Designing a nanobody against a DUF2288 family protein

A surface that mixes oily side chains with polar and charged ones poses a chemical problem: a binder must cover the first kind without depriving the second of hydrogen bonds. Our target, a DUF2288 family protein from Verrucomicrobiaceae, presents such a surface across helices, strands and loops. All structures and outcomes here are computed from a model and have not been measured.

Target sequence: MSGPDDDKLRYQMLGDDGLTEEERLKKYTGPVSYDYLLGPLRNGVLVVVHEALDLAEVGMAFIRDDRKRVQAWLDEELLVKADEETFEKREGPEAYTAVVVSPFVLVR

Starting nanobody: QVQLQESGGGLVQAGGSLRLSCAASGSISSTAAMGWYRQAPGKQREFVAISFRSFSFYAGSVKGRFTISRDNAKNTVYLQMNSLEPEDTAVYYCNVWNNGRQYWGQGTQVTVSA

Structure prediction before any mutation:
């Protein structure tokens, strides 16, 4: 159970909590609702990941700046930046699985 | 802590080009994302482009016409806007995502006449 001390530690996590981006990635993968995705969608930082890809592997490629892999996935349309006009709304609190690599949210 | 100064806006004829610049001052992480958003009168602010490390992403409406680039030594992001259309008329805002926080510039007006 987290309390007020977690808020202070959470603030330190913005830069110096001792966790690598890899460790944060594993912590920040989970099911989300459409409403959770509205901010990232409107801000242009929501990326749809094809079901053939491992979501965590894509997240790590972003973190490691693996240009070749990311570009290959984009060229094959296995990664697609979500468009507010075409992004399909799904019902339910766990309609999507997301990984956060700030500022991006990777979703399927 | 992060201050953003946009420049390069103005009036341009349809089909023309403009280059926007945004200089960031203060402490910026080497992994900060820098980008551009725009807001036309009566509309919500919309995404234009973002640069993160070696990646760039664009709104569908500007892909192929606009190019984002950055000079990390100067903490400056650029938006080269080609083949401008009247629909590109808006206030363009520079945006930085630094250490989990979002910072905005004051905006620069771009007006594209027919």
């Amino acid at each position: 159970m987290s309390g007020p001390d977690d808020d202070k530690l959470r603030y330190q996590m913005l830069g110096d909590d001792g966790l690598t981006e890899e460790e944060r990635l594993k912590k920040y993968t989970g099911p989300v609702s459409y409403d959770y995705l509205l901010g990232p969608l409107r801000n242009g930082v929501l990326v749809v990941v094809h079901e053939a890809l491992d979501l965590a592997e894509v997240g790590m490629a972003f973190i490691r700046d693996d240009r070749k892999r990311v570009q290959a996935w984009l060229d094959e349309e296995l990664l697609v930046k979500a468009d507010e006009e075409t992004f399909e709304k799904r019902e339910g609190p766990e309609a999507y699985t997301a990984v956060v690599v700030s500022p991006f949210v990777l979703v399927r | 802590q992060v201050q953003l100064q946009e420049s390069g806006g103005g009036l341009v004829q349809a089909g023309g080009s403009l280059r926007l610049s945004c200089a960031a001052s203060g402490s910026i992480s080497s992994t900060a994302a820098m980008g551009w958003y725009r807001q036309a009168p009566g509309k919500q602010r919309e995404f234009v482009a973002i640069s993160f490390r070696s990646f760039s992403f664009y709104a569908g409406s500007v892909k192929g016409r606009f190019t984002i680039s950055r000079d990390n030594a100067k903490n400056t992001v650029y938006l080269q806007m080609n083949s401008l259309e009247p629909e590109d008329t808006a206030v363009y805002y520079c945006n930085v995502w630094n250490n989990g926080r979002q910072y905005w510039g004051q905006g620069t007006q771009v007006t594209v006449s027919a």

Residues are numbered sequentially along each chain, not by an antibody scheme. Every change is in the nanobody, whose binding loops are CDR1, CDR2 and CDR3. Each variant is made from, and compared with, the best design so far.

Problem: What does R53K, an exchange of positive side chains in CDR2, do?

Solution: It is predicted to be helpful. Arg53 hydrogen-bonds to the backbone of target Ile63 and rests against Asp65. Lysine keeps both contacts and also bonds to the backbone of target Phe62, perhaps because its compact tip fits more easily. Lys53 is carried forward.

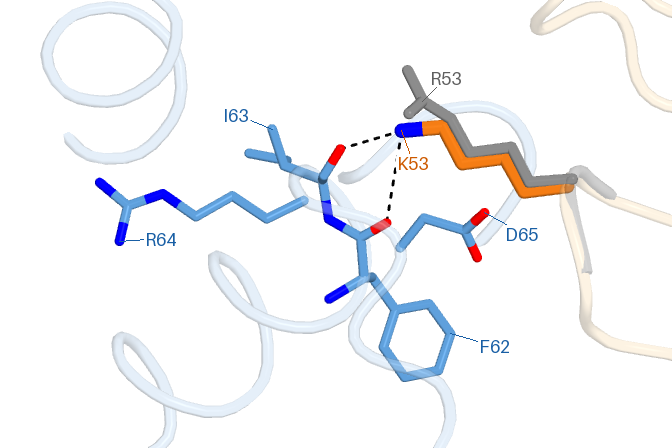
R53K near target Phe62, Ile63 and Asp65, with the old side chain gray, the new one orange and target residues blue. These views use one predicted model apiece and draw its polar contacts as dashes; the description keeps to bonds found in a majority of the models.

Problem: What happens with K53R+W97Y, which restores arginine and puts a smaller aromatic in CDR3?

Solution: The pair is predicted to be harmful. Arg53 gives up the bond to target Phe62, while Tyr97 touches target Pro103 as tryptophan does, and binder Phe57 gains contact with target Val47. Arginine already fares worse than lysine, so tyrosine cannot be judged separately.

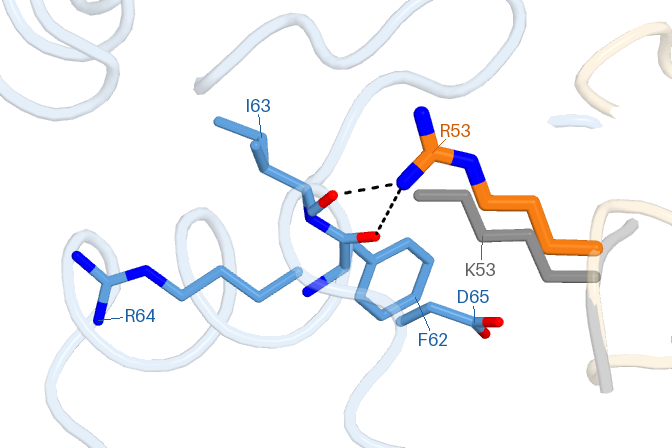
K53R near target Phe62, Ile63 and Asp65.

Problem: How does F52G, which removes a CDR2 side chain, fare?

Solution: It is predicted to be very harmful. Phe52 lies against target Pro103 and Phe104, and with glycine the model finds no reliable placement for the binder. Losing that nonpolar cover, and loosening the loop, may both matter.

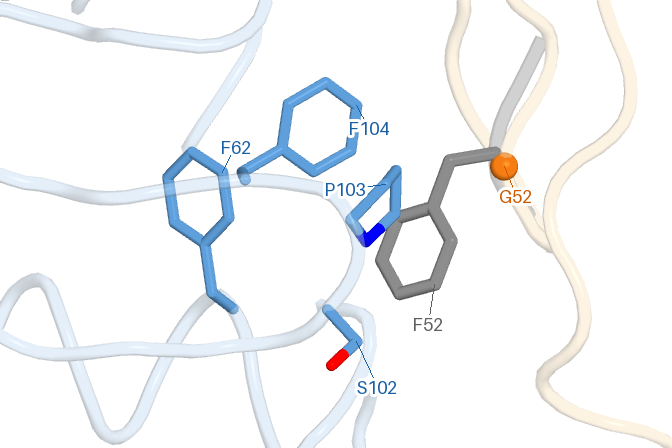
F52G near target Phe62, Pro103 and Phe104.

Problem: What follows from F55L, which replaces a CDR2 ring with a branched chain?

Solution: This change is predicted to be helpful. Phe55 contacts target Phe62, Asp65, Arg67 and Val70, and leucine keeps all but Asp65. It plausibly fills the nonpolar space without crowding the charged aspartate. Leu55 joins the best design so far.

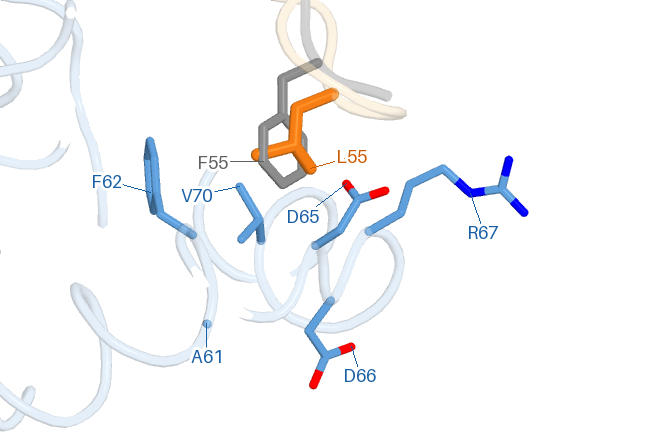
F55L near target Phe62, Asp65, Arg67 and Val70.

Problem: What about L55I+W97A, which moves the branch at position 55 and trims the CDR3 tryptophan?

Solution: Together they are predicted to be very harmful. Ile55 keeps target Phe62 and Val70 but loses Arg67, and Ala97 keeps target Pro103 but loses Asn43. The binder shifts, bringing its Phe57 against target Val47 and Lys81. Either change could be responsible.

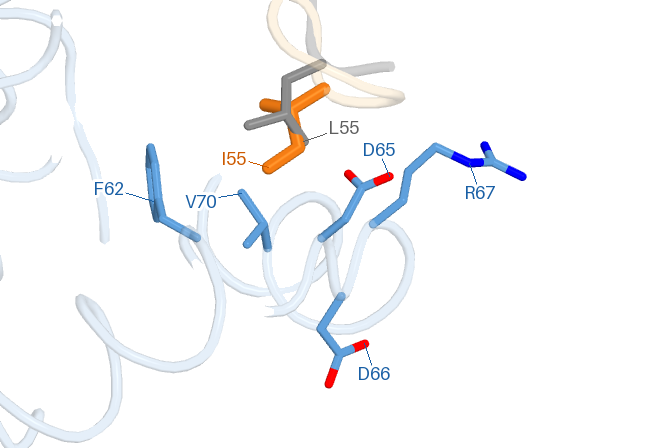
L55I near target Phe62, Arg67 and Val70.

Problem: Does S56N, a larger polar residue in CDR2, matter?

Solution: It is predicted to be harmless, with no real gain. Neither serine nor asparagine makes lasting contact with the target, which probably explains the tolerance. Ser56 stays.

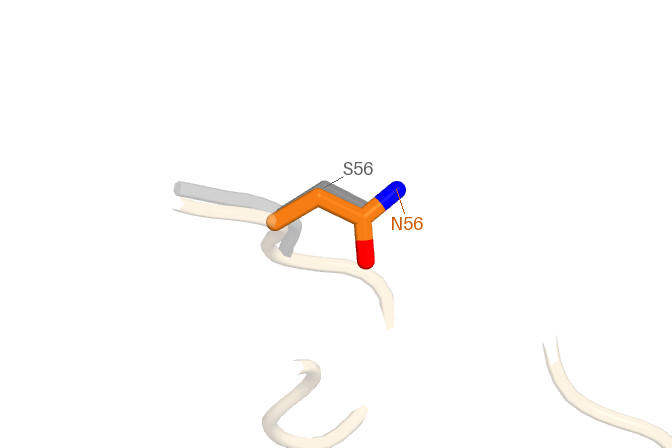
S56N, with no target residue close enough to draw.

Problem: How does L55H, which brings a polar ring into CDR2, compare?

Solution: Histidine is predicted to be very harmful. Leucine nestles among target Phe62, Arg67 and Val70, whereas this variant has no dependable bound arrangement. Since phenylalanine is accommodated here, polarity is a likelier cause than ring size.

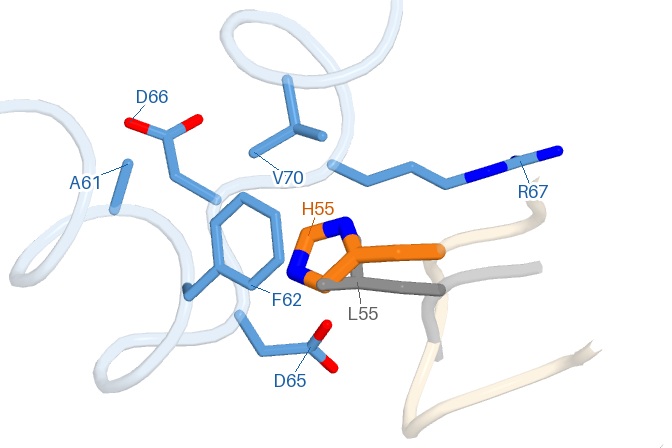
L55H near target Phe62, Arg67 and Val70.

Problem: What is the effect of F57V, a smaller nonpolar residue in CDR2?

Solution: The change is predicted to be very harmful. Phe57 reaches target Phe62, Leu74 and Phe104, and with valine the model cannot settle on a complex. Valine is probably too short to span this cluster.

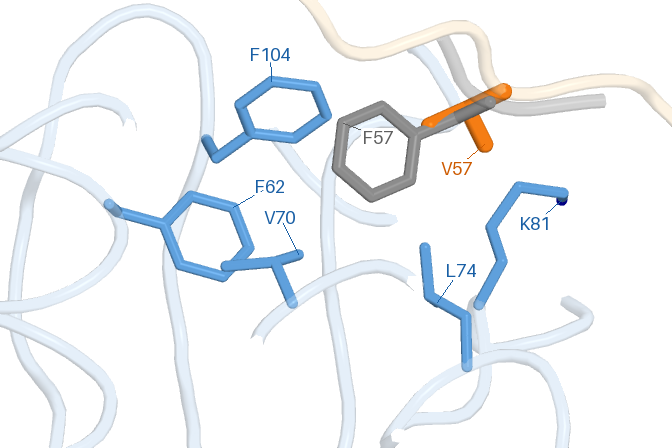
F57V near target Phe62, Leu74 and Phe104.

Problem: What comes of Y58D+Q102D, which adds negative charges to CDR2 and CDR3?

Solution: The combination is predicted to be very harmful. Before and after, binder position 58 only grazes target Lys81, and binder position 102 only grazes target Asn43. The contacts do not explain the result, and neither change is isolated.

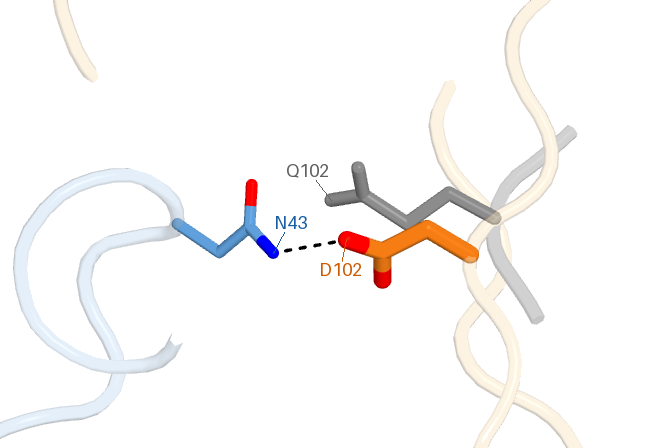
Q102D near target Asn43.

Problem: How does A33S+K53S, with serines in CDR1 and CDR2, turn out?

Solution: These changes are predicted to be very harmful. Ala33 touches target Pro103, and Lys53 bonds to the Ile63 backbone while lying against Asp65. With both replaced, the binder's position becomes uncertain. Added polarity beside proline or lost reach at position 53 could each be the cause.

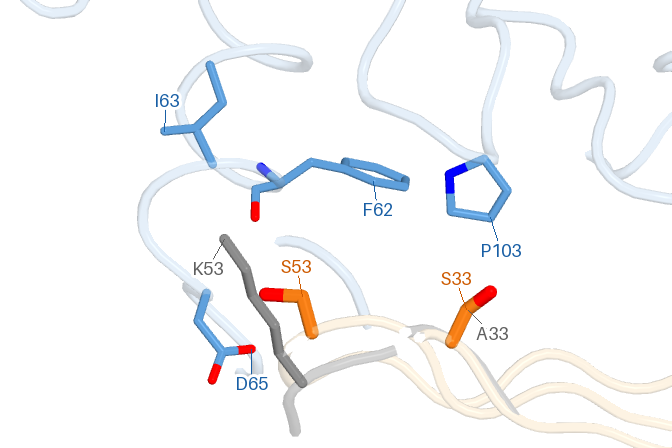
A33S+K53S laid onto the earlier design's pose, near target Phe62, Ile63, Asp65 and Pro103.

Problem: What does N98L+N99D, which replaces neighboring CDR3 asparagines, do?

Solution: The pair is predicted to be helpful. Neither position holds a steady contact with the target before or after, so the contacts offer no explanation. An effect on loop shape is possible, but neither change can be credited alone. Both are carried forward.

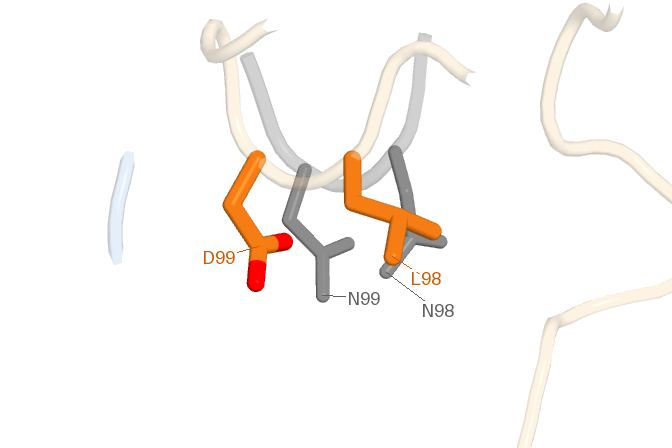
N98L+N99D, with no target residue close enough to draw.

Problem: What happens with L55Y, which places a hydroxyl-bearing ring in CDR2?

Solution: Tyrosine is predicted to be very harmful. It hydrogen-bonds to target Asp65 and the Asp66 backbone and keeps Arg67 and Val70, but loses Phe62. Binder Ser54 also loses its backbone bond to Asp65, while binder Phe57 gains target Lys81. The new polar contacts apparently cannot repay what they displace.

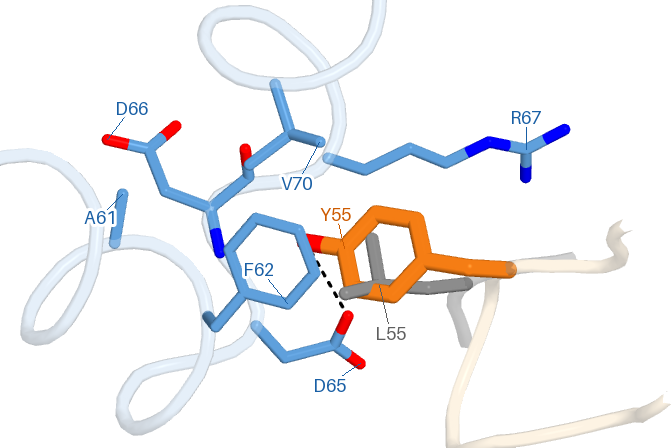
L55Y near target Phe62, Asp65, Asp66, Arg67 and Val70.

Problem: And L55G, which leaves no side chain at this CDR2 position?

Solution: Glycine is predicted to be very harmful. Nothing remains to meet target Phe62, Arg67 and Val70, and no convincing complex emerges. This suggests that leucine's advantage over phenylalanine reflects fit, and that smaller is not simply better.

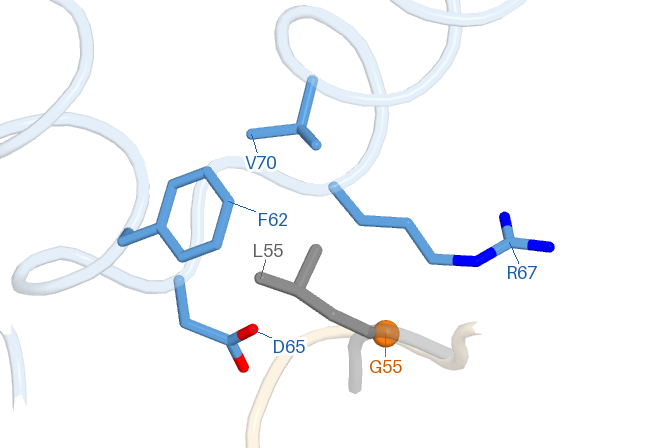
L55G laid onto the earlier design's pose, near target Phe62, Arg67 and Val70.

Problem: How does F52R, which swaps a CDR2 ring for a long charged chain, fare?

Solution: It is predicted to be harmful, though less so than glycine. Arginine keeps contact with target Phe104 and bonds to the backbones of Phe62 and Ser102, but leaves Pro103. Its long chain seems to replace only part of the ring's nonpolar cover.

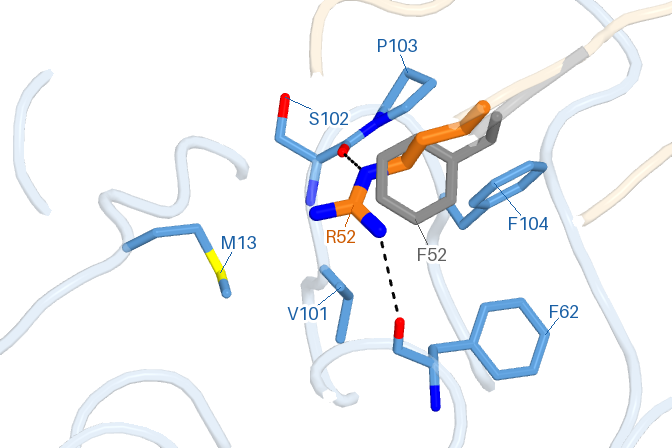
F52R near target Phe62, Ser102, Pro103 and Phe104.

Problem: What does F57Y, which adds a hydroxyl to a CDR2 ring, do?

Solution: This addition is predicted to be very harmful. Tyr57 keeps target Leu74 and Phe104 but trades Phe62 for Lys81, bonding to its backbone. Binder Leu55 loses target Phe62 and Arg67, and binder Trp97 loses Asn43, although binder Ile50 and Leu55 gain Pro103 and Phe104, respectively. Accommodating the hydroxyl seems to disturb the wider fit.

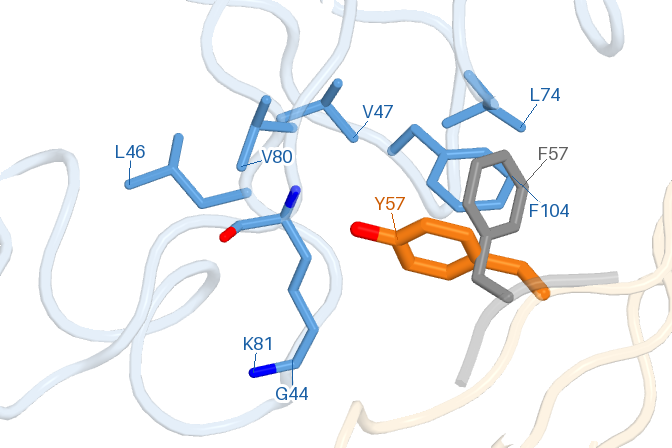
F57Y near target Leu74, Lys81 and Phe104.

Problem: Does T31S, which removes a methyl group in CDR1, make a difference?

Solution: The change is predicted to be harmless, leaving the design about level. Neither residue engages the target consistently, so there is probably little to lose. Thr31 stays.

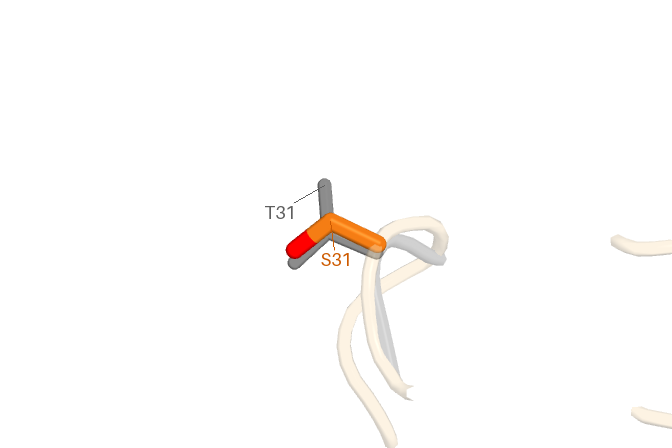
T31S, with no target residue close enough to draw.

Problem: What results from S54Y+W97N, which enlarges a CDR2 residue and shrinks one in CDR3?

Solution: The two are predicted to be harmful together. Tyr54 touches target Arg67 and Val70 but forfeits serine's hydrogen bonds to Asp65. Asn97 merely brushes target Pro103, where tryptophan covers Asn43, Val45 and Pro103. The binder shifts: its Lys53 exchanges the Ile63 bond for a salt bridge with target Asp65, and its nonpolar CDR2 contacts rearrange. The blame cannot be divided between the changes.

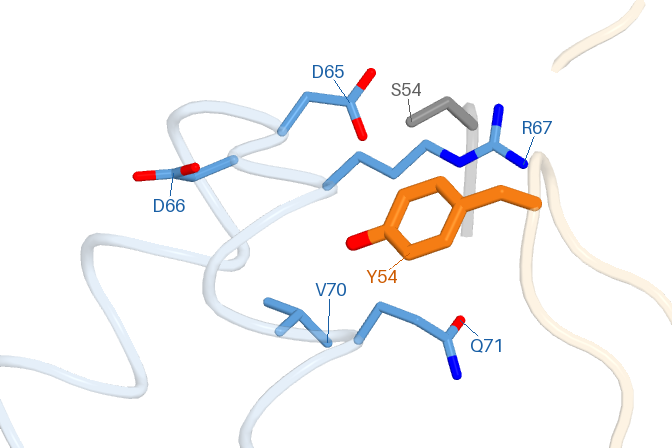
S54Y near target Asp65, Arg67 and Val70.

Problem: How does F57I, a branched nonpolar replacement in CDR2, compare?

Solution: Isoleucine is predicted to be very harmful. It touches target Leu74 and Phe104 but misses Phe62, and binder Phe47 loses target Asn43. Valine, tyrosine and isoleucine all fall short, suggesting that this position needs a flat, wholly nonpolar ring.

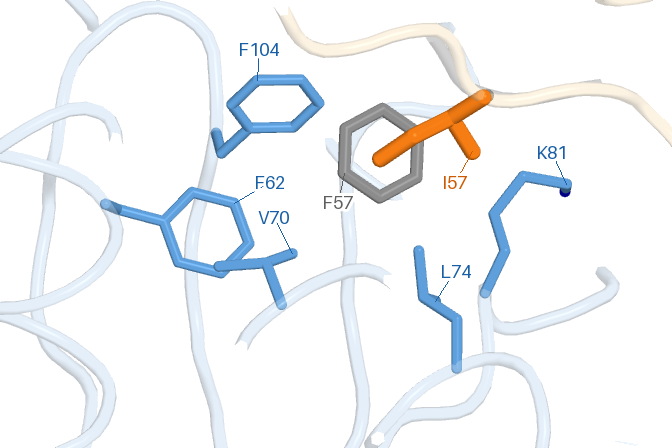
F57I near target Phe62, Leu74 and Phe104.

The best design overall carries R53K+F55L+N98L+N99D. It is predicted to be far better than the start, and its interface is modelled with confidence.

Final nanobody: QVQLQESGGGLVQAGGSLRLSCAASGSISSTAAMGWYRQAPGKQREFVAISFKSLSFYAGSVKGRFTISRDNAKNTVYLQMNSLEPEDTAVYYCNVWLDGRQYWGQGTQVTVSA

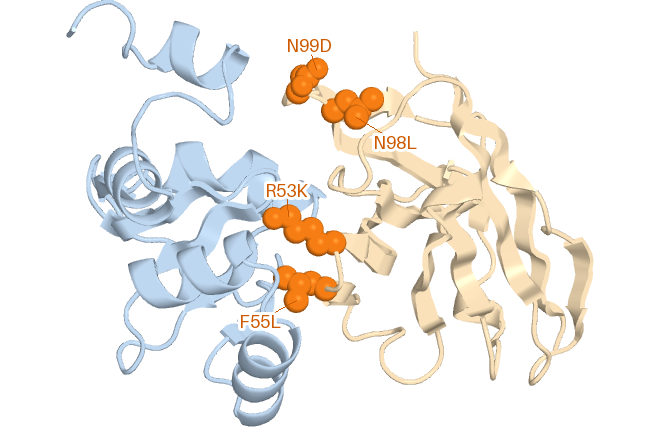
The final complex, with the target pale blue, the binder pale orange and side chains that differ from the start as orange spheres.

What does this target want? The predictions favor a closely fitted nonpolar surface from CDR2: phenylalanine at binder position 52 over target Pro103 and Phe104, leucine at 55 among Phe62, Arg67 and Val70, and phenylalanine at 57 against Phe62, Leu74 and Phe104. Beside these, they favor lysine at 53 to reach the target's Ile63 backbone, and retain Ser54, which bonds to Asp65.

Binder Ala33, Tyr37, Phe47, Ile50 and Trp97 complete the interface around target Asn43, Lys81, Pro103 and Phe104, though none is changed on its own. Away from the contacts, Leu98 and Asp99 are favored as a pair, and positions 31 and 56 tolerate conservative changes.

The predictions argue against glycine at 52 or 55, smaller branched chains at 57, and aspartates at 58 and 102 together. They also argue against polar groups at 52, 55 or 57, even ones that form new hydrogen bonds.